The target is the CRISPR system Cms protein Csm2 from a Flavobacteriaceae bacterium.

Target sequence: MYKERPRQEREGKKDIQKEYFSQTYVHLLNLFADGVPLDKVYDDIAKFIKENHTMITTTQLRNIYSRVVDADSVQEVKMLRPNLVYIAARQGKEVEPIINLFNQLIKEINDEEQLKSFKKVMEAVVAYHKFYTSQTTKK

Starting nanobody, numbered sequentially along its chain: QVQLQESGGGLVQAGGSLRLSCAASGNTSSIGVMGWYRQAPGKEREFVAAILWSGIADYADSVKGRFTISRDNAKNTVYLQMNSLKPEDTAVYYCASGGRGYWGQGTQVTVSS

Predicted complex (target, then binder):
């Protein structure tokens, strides 16, 4: 007998924060503050990408990254959220973890320092995605 | 511009508690991340805790489990509940908005043994 998992556990719980960023989530939008544990932040990003890199293509990620880098204001980056949903929907996926993280972070951005931090996080995401994707072809 | 005012510091015995407050005024519509930092004499300022507008919070390892950051967005106020205080928690505590954006003038916390 093949049955679906009970749905009461899935009440919008996409808890990337608790699973991957339990001590570092706020720092993703605050990287330039004094005393930020940068090694821990980057290690958490690396782990998240290592486990999820196959769920988005290099082309899709680079297209998103290019649009984020080109955003010159908080308003412009928030206008990208429909594009993120569109990209996920074209994959026929219920959930894409990396796009979901971006969507969650953009919702939290309210100032230019948070936007700068987000762009820096995107640099790391692209770098780790390239790294782990190349490891898959070698193995 | 945003102005930040800390309050609630003082002298307390080890094991005791204090609650710090940070009231923000001015153009507060631009405040996303609020945080607490501390600086002990002769040391660099270090991160203590930060909180997003949504209530998601992070803590330094040295205070996790003892300190709780919270915010009341209607009052534009951030709080730091400090329990089980230790002499090494002695420092000037600063409220900050954003990374290097706005800072309060600090409030002294002194924990006697």
């Amino acid at each position: 007998m093949y049955k679906e998992r009970p749905r009461q556990e899935r009440e919008g719980k996409k808890d990337i924060q608790k699973e991957y960023f339990s001590q570092t989530y706020v720092h993703l939008l605050n990287l330039f503050a004094d005393g930020v544990p940068l090694d821990k932040v980057y290690d958490d990003i690396a782990k998240f990408i290592k486990e999820n890199h196959t769920m988005i293509t290099t082309t899709q990620l680079r297209n998103i990254y290019s649009r984020v880098v080109d955003a010159d204001s908080v308003q412009e980056v928030k206008m990208l959220r429909p594009n993120l949903v569109y990209i996920a929907a074209r994959q026929g996926k219920e959930v894409e973890p990396i796009i979901n993280l971006f969507n969650q972070l953009i919702k939290e951005i309210n100032d230019e320092e948070q936007l700068k931090s987000f762009k820096k996080v995107m640099e790391a995401v692209v770098a780790y995605h390239k790294f782990y994707t190349s490891q898959t072809t070698k193995k | 511009q945003v102005q930040l005012q800390e309050s609630g510091g003082g002298l307390v015995q080890a094991g005791g508690s204090l609650r710090l407050s940070c009231a923000a005024s001015g153009n507060t519509s631009s405040i996303g991340v609020m945080g607490w930092y501390r600086q002990a004499p002769g040391k660099e300022r270090e991160f203590v805790a930060a909180i997003l507008w949504s209530g998601i919070a992070d803590y330094a390892d040295s205070v996790k489990g003892r300190f709780t950051i919270s915010r009341d967005n209607a009052k534009n106020t951030v709080y730091l509940q400090m329990n089980s205080l230790k002499p090494e928690d002695t420092a000037v505590y600063y409220c900050a908005s954003g990374g290097r954006g706005y800072w309060g003038q600090g409030t002294q916390v002194t924990v006697s043994s």

All the structures and binding outcomes here are computed predictions, and none has been measured.

The first mutant has alanine in place of Asp58, in the binder's CDR2. The aspartate rests against the target's Gln23 and Val26 and hydrogen-bonds to the backbone of Tyr25 and Val26. Should the mutant bind worse than the starting design?

No, it is predicted to bind far better, and it becomes the incumbent, the best design so far and the base for further substitutions. Ala58 touches only Val26, while the binder's Leu52 gains contact with the target's Leu29. Stripping water from a charged side chain is costly, and the aspartate's hydrogen bonds may not repay that cost.

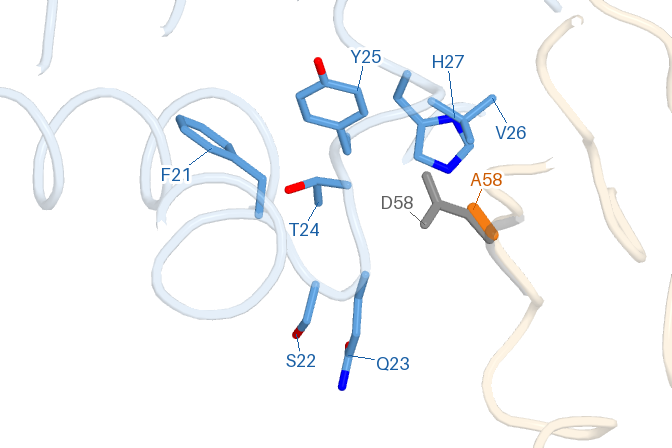
Alanine (orange) in place of the binder's Asp58 (gray), with target residues in blue, including Gln23, Tyr25 and Val26. The close-ups each come from a single predicted structure, whose polar contacts are dashed; the text follows the consensus of the predictions, so the two can differ.

In CDR1, the binder's Val33 lies against the target's Asn30 and Gln114. With threonine in place of Val33, how does binding compare with the incumbent's?

Predicted binding improves, and the substitution is carried forward alongside Ala58. Thr33 keeps the contact with Asn30 and forms a hydrogen bond to Gln114. Threonine has nearly the shape of valine but trades a methyl group for a hydroxyl, which probably suits these two amide neighbours.

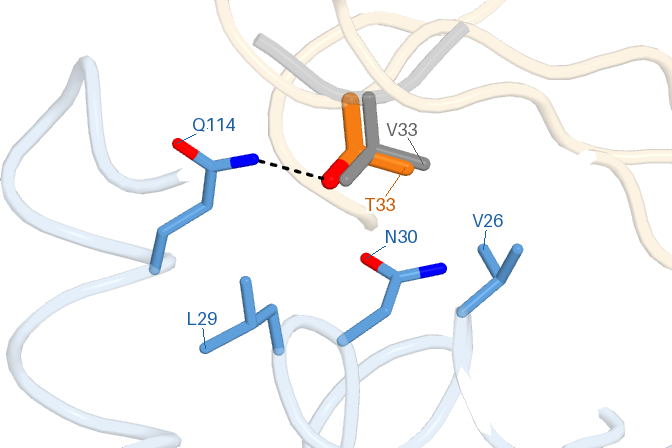
Threonine in place of Val33, near the target's Asn30 and Gln114.

The binder's Leu52, in CDR2, nestles among the target's Tyr25, Val26, Leu29 and Glu108. True or false: aspartate in place of Leu52 changes binding very little?

False; predicted binding deteriorates sharply, and the incumbent stays. The mutant cannot be placed reliably on the target, so there are no new contacts to inspect. A likely explanation is that aspartate removes a fitted hydrophobic surface and also brings a negative charge close to Glu108.

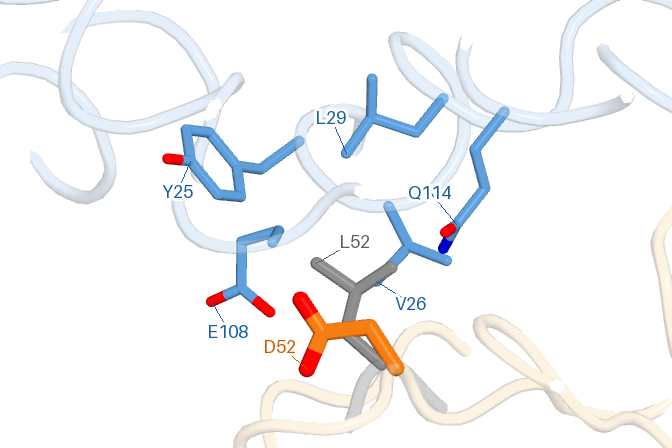
Aspartate in place of Leu52, laid onto the earlier design's pose beside the target's Tyr25, Val26, Leu29 and Glu108.

The binder's Gly32, in CDR1, makes a hydrogen bond from its backbone to the target's Asp111. Should a mutant with histidine in place of Gly32 bind worse than the incumbent?

Yes, it is expected to bind far worse, so glycine is kept. No dependable bound structure emerges. Glycine fits into tight spaces and allows backbone angles that other residues resist, and histidine may forfeit either advantage.

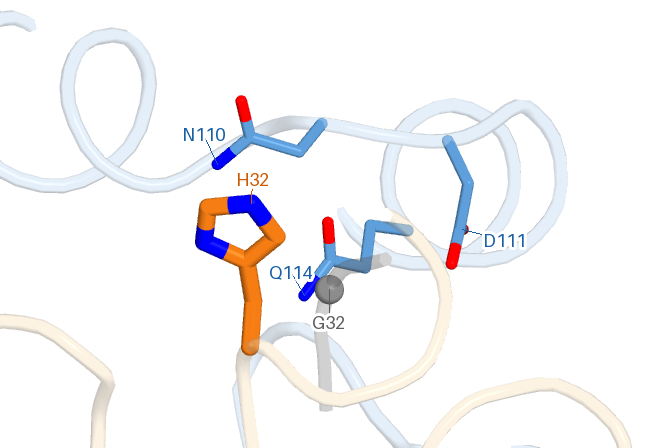
Histidine in place of Gly32, near the target's Asn110, Asp111 and Gln114.

In the same loop, the binder's Ser30 only grazes the target's Asn110 and Asp111. How does a mutant with glutamine in place of Ser30 compare with the incumbent?

It is predicted to bind comparably, and serine stays. Gln30 brushes the same residues just as lightly, so its extra reach seems to find nothing useful.

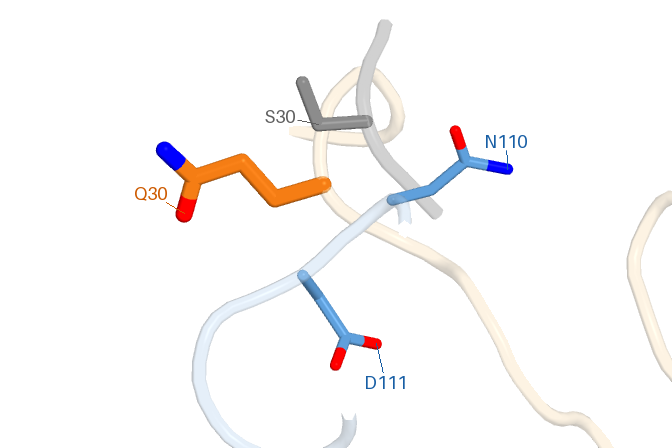
Glutamine in place of Ser30, with the target's Asn110 and Asp111.

The next mutant has arginine in place of Leu52, the CDR2 residue that meets the target's Tyr25, Val26, Leu29 and Glu108. True or false: binding stays close to the incumbent's?

False; computed binding is much worse, and the mutant is set aside. Its position on the target is uncertain. Arginine could in principle pair with Glu108, but its long, charged side chain is probably a poor replacement for leucine against the hydrophobic neighbours.

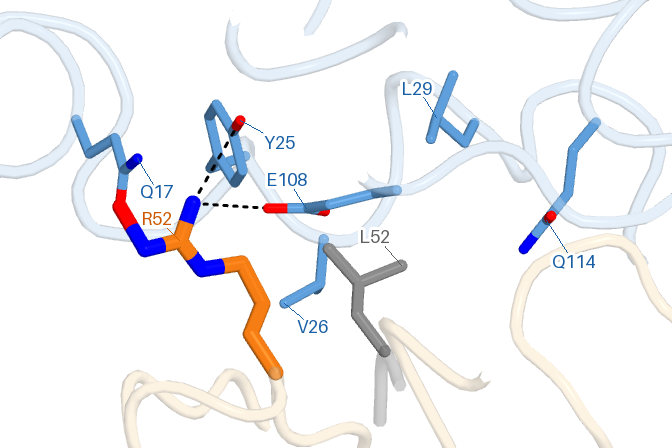
Arginine in place of Leu52, with the target's Tyr25, Val26, Leu29 and Glu108.

Now take threonine in place of Ser30, where the binder's CDR1 makes glancing contact with the target's Asn110 and Asp111. Should this mutant bind worse than the incumbent?

No, the prediction is about the same, and the incumbent is unchanged. Thr30 also just skims those residues. Since neither a longer nor a branched polar side chain makes much difference, this position probably lies at the rim of the interface.

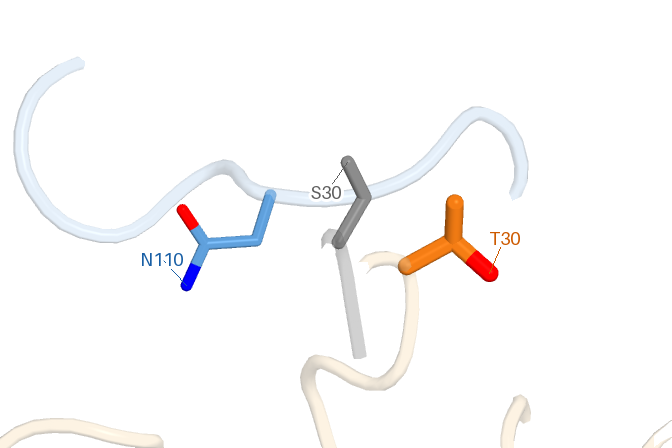
Threonine in place of Ser30, beside the target's Asn110.

The binder's Ile56, in CDR2, leans on the target's Tyr25. With leucine in place of Ile56, how does the binder fare against the incumbent?

It is predicted to bind far worse, and isoleucine is retained. Leu56 still touches Tyr25, but contacts shift elsewhere. The binder's Asp61 gains a hydrogen bond to the target's Gln23, its Arg100 a salt bridge with Glu113, and its Trp103 a contact with Asp34, while its Phe47 loses touch with Gly35. These changes do not explain so large a drop. Leucine branches farther from the backbone than isoleucine, which may alter how the whole binder sits.

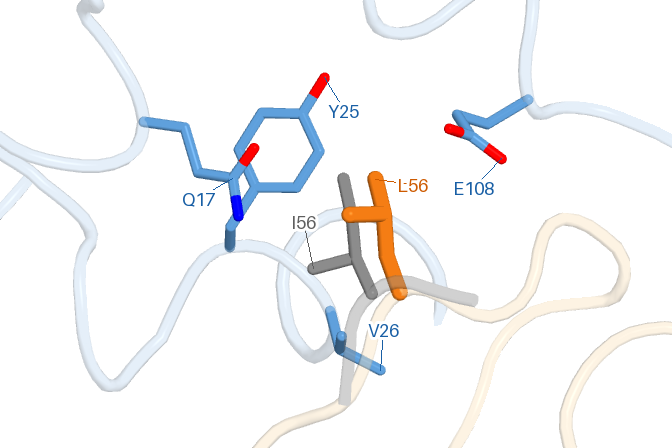
Leucine in place of Ile56, near the target's Gln17 and Tyr25.

The binder's Thr33, in CDR1, touches the target's Asn30 and hydrogen-bonds to Gln114. True or false: asparagine in place of Thr33 makes little difference to binding?

False; modelled binding weakens, so threonine remains. Asn33 contacts and hydrogen-bonds to both Asn30 and Gln114, and also bonds to the backbone of the target's Leu29, but the binder's Leu52 loses its contact with Leu29. The added hydrogen bonds may not make up for that loss, or for giving up threonine's compact, branched shape.

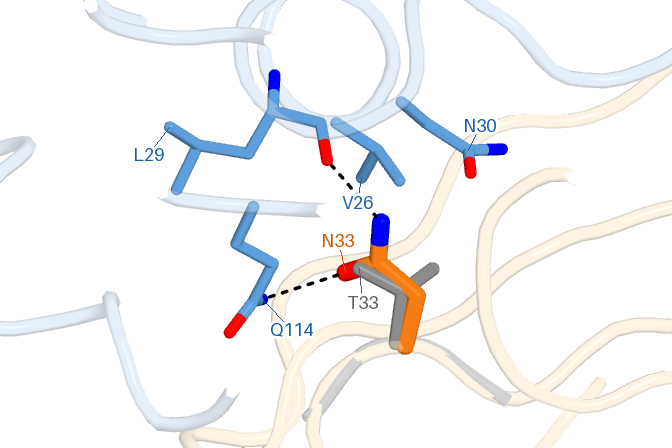
Asparagine in place of Thr33, with the target's Leu29, Asn30 and Gln114.

Consider alanine in place of Leu52, whose side chain reaches from CDR2 to the target's Tyr25, Val26, Leu29 and Glu108. Should we expect weaker binding than the incumbent's?

Yes, far weaker by prediction, and leucine stays. The mutant has no reliably modelled binding position. Alanine adds neither charge nor bulk, which suggests that simply losing leucine's hydrophobic surface is enough to do the damage.

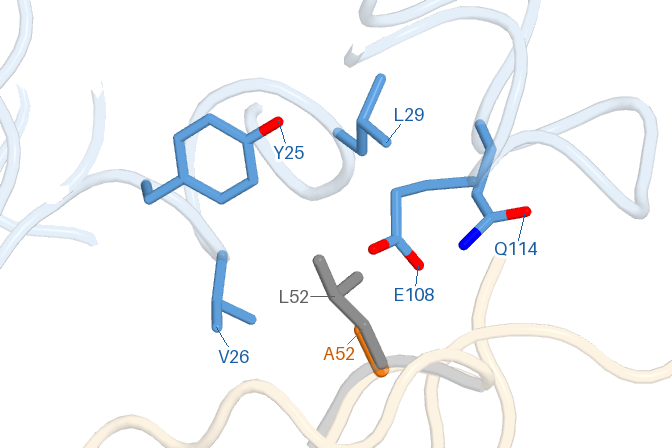
Alanine in place of Leu52, laid onto the earlier design's pose near the target's Tyr25, Val26, Leu29 and Glu108.

In the incumbent, Ala58 of CDR2 sits against the target's Val26 and His27. Aspartate in place of Ala58 restores the starting residue, now with Thr33 present. How does this mutant compare?

Its predicted binding is far worse, and alanine is kept. Asp58 again hydrogen-bonds to the backbone of the target's Tyr25 and Val26, and touches Gln23, Thr24 and Val26. The binder's Arg100 gains a salt bridge with Glu113, but its Leu52 parts from Leu29. That contact has now appeared with the removal of aspartate and vanished with its return, so Asp58 may hinder close hydrophobic packing as well as being costly to bury.

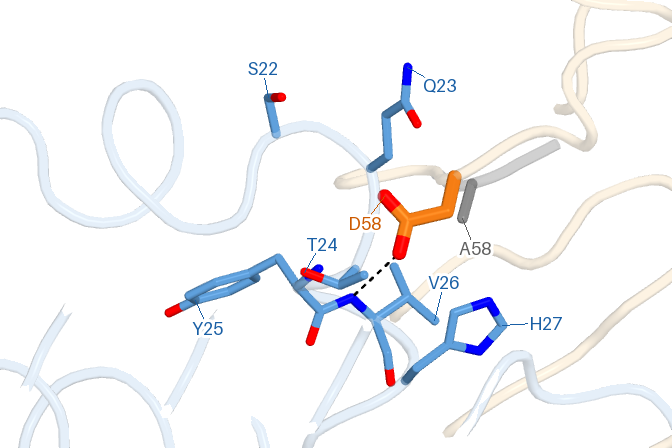
Aspartate in place of Ala58, beside the target's stretch from Ser22 to His27.

Another mutant carries phenylalanine in place of Gly32, the CDR1 residue whose backbone hydrogen-bonds to the target's Asp111. True or false: binding is largely unaffected?

False; predicted binding falls steeply, and the incumbent stands. No trustworthy arrangement of the complex is found. As with histidine, the ring may have no room, or the loop may depend on glycine's flexibility.

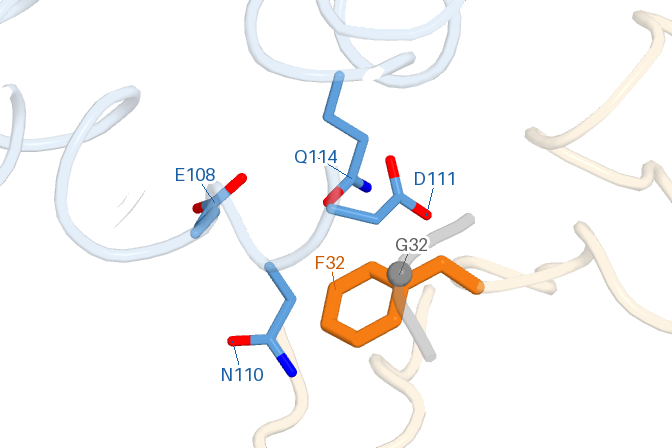
Phenylalanine in place of Gly32, near the target's Asn110, Asp111 and Gln114.

In CDR3, the incumbent's Gly99 makes only faint contact with the target's Asn30 and Ala33. Should leucine in place of Gly99 make binding worse?

No, binding is predicted to improve, and this mutant becomes the incumbent, carrying Thr33, Ala58 and Leu99. The leucine settles against Asn30 and Ala33. The binder's Thr33 gains a hydrogen bond to Asn30, though its Phe47 loses contact with the target's Gly35. Leucine probably fills space that glycine leaves empty.

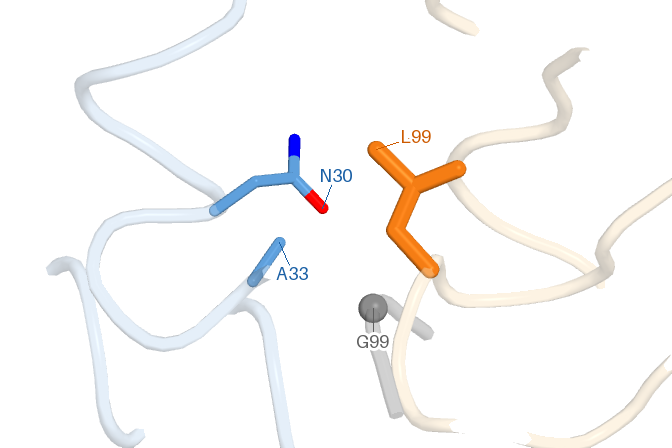
Leucine in place of Gly99, with the target's Asn30 and Ala33.

In this incumbent, Leu52 of CDR2 still contacts the target's Tyr25, Val26, Leu29 and Glu108. With tyrosine in place of Leu52, how does binding compare?

It is computed to be far worse, and the substitution is dropped. Tyr52 touches all the same residues and adds hydrogen bonds to the backbone of Tyr25, Val26 and Leu29, so the contacts alone do not explain the result. The larger, rigid ring may fit awkwardly, and burying its hydroxyl may cost more than the bonds return.

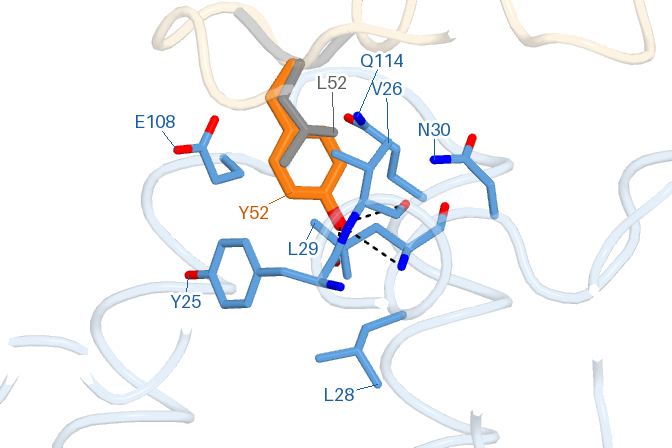
Tyrosine in place of Leu52, among the target's Tyr25, Val26, Leu29 and Glu108.

Valine in place of Leu52 offers a shorter aliphatic side chain to the same target residues, Tyr25, Val26, Leu29 and Glu108. True or false: binding differs very little from the incumbent's?

False; predicted binding deteriorates greatly, and leucine is retained. Val52 reaches Val26 and Glu108 but not Tyr25 or Leu29. The binder's Ala50 picks up contact with Val26, while its Leu99 loses the target's Ala33. Being hydrophobic is apparently not enough here without leucine's length and shape.

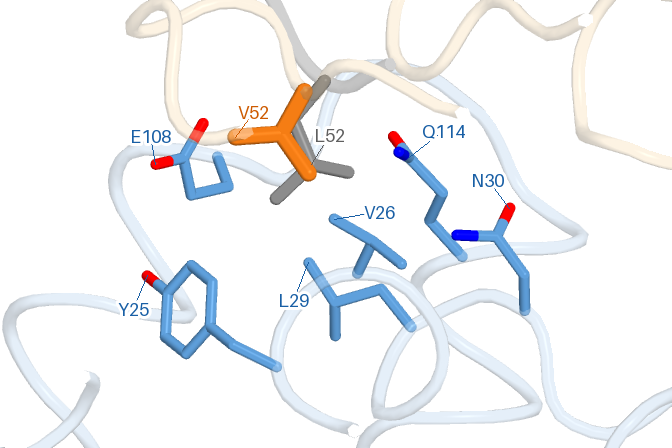
Valine in place of Leu52, with the target's Tyr25, Val26, Leu29 and Glu108.

The incumbent's Gly32, in CDR1, now lies lightly against the target's Asn110, Asp111 and Gln114. Should a mutant with aspartate in place of Gly32 bind worse?

Yes, it is predicted to bind far worse, and glycine stays. How the mutant would sit on the target is unresolved. Repulsion from Asp111 could contribute, but histidine and phenylalanine also fare badly, so limited space or backbone geometry is the likelier shared cause.

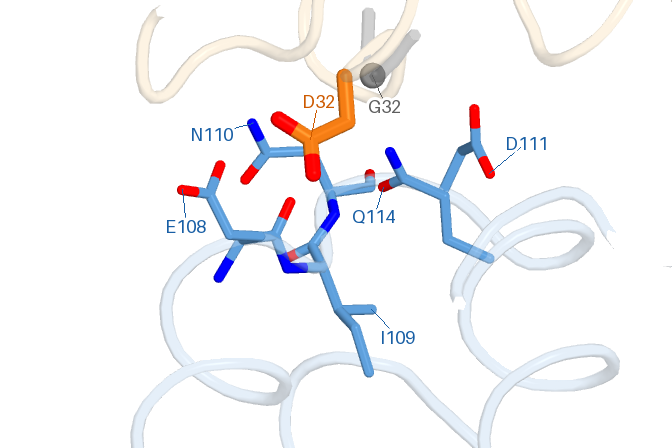
Aspartate in place of Gly32, laid onto the earlier design's pose near the target's Asn110, Asp111 and Gln114.

The binder's Ala58, in CDR2, rests on the target's Val26. With phenylalanine in place of Ala58, how does the binder compare with the incumbent?

It is expected to bind much worse, so alanine remains. The complex cannot be modelled with any assurance. Both charged aspartate and nonpolar phenylalanine fall well short of alanine, which suggests that this position needs a small side chain.

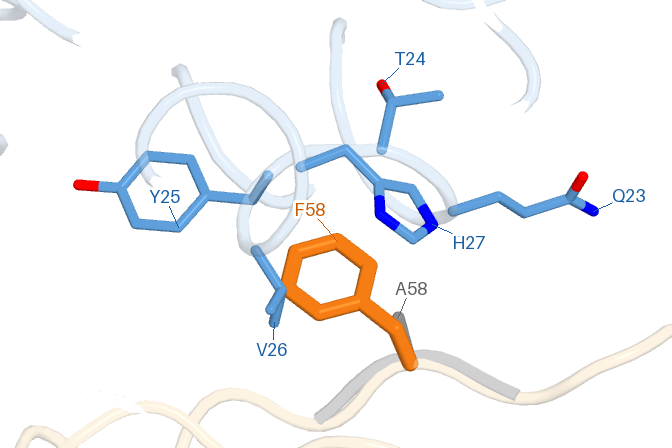
Phenylalanine in place of Ala58, laid onto the earlier design's pose beside the target's stretch from Gln23 to His27.

The best design overall has threonine in place of Val33, alanine in place of Asp58 and leucine in place of Gly99. It is predicted to bind far better than the starting nanobody, and its interface is modelled with confidence.

Final sequence: QVQLQESGGGLVQAGGSLRLSCAASGNTSSIGTMGWYRQAPGKEREFVAAILWSGIAAYADSVKGRFTISRDNAKNTVYLQMNSLKPEDTAVYYCASGLRGYWGQGTQVTVSS

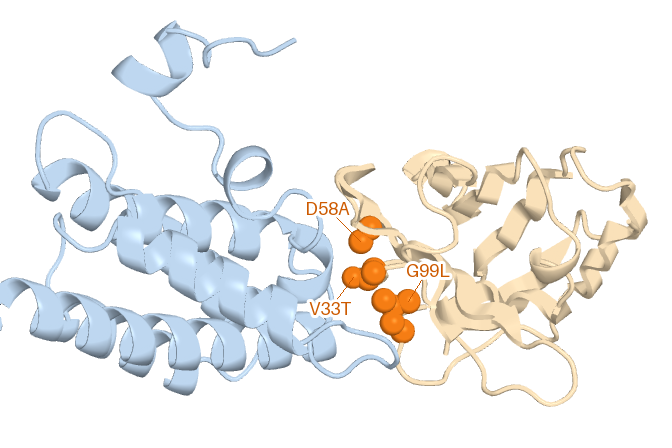
The final complex, with the target in pale blue, the binder in pale orange and the side chains that differ from the start as orange spheres.

The predictions favor a binder whose CDR2 closely fits the target's Tyr25, Val26 and Leu29. That means leucine at binder position 52, isoleucine at 56 and a small residue, alanine, at 58. Around the target's Asn30 they favor a compact hydrogen-bonding threonine at 33, which also reaches Gln114, and a leucine at 99, which also covers Ala33. Position 32 is best left as glycine, whereas position 30 accepts serine, threonine or glutamine about equally.

Other contacts complete the modelled interface, though no substitution tests them. The binder's Ile31 backbone, Tyr37 and Ser54 hydrogen-bond to the target's Asn110, Asp34 backbone and Glu108 respectively, its Phe47 lies against His27, and its Arg100 forms a salt bridge with Glu113.

The predictions argue against charged, smaller or aromatic replacements at 52, leucine at 56, aspartate or a bulky ring at 58, and an added side chain at 32. They also discourage choosing a residue for its hydrogen bonds alone: Asn33, Tyr52 and Asp58 each add such bonds to the target, yet each is predicted to weaken binding.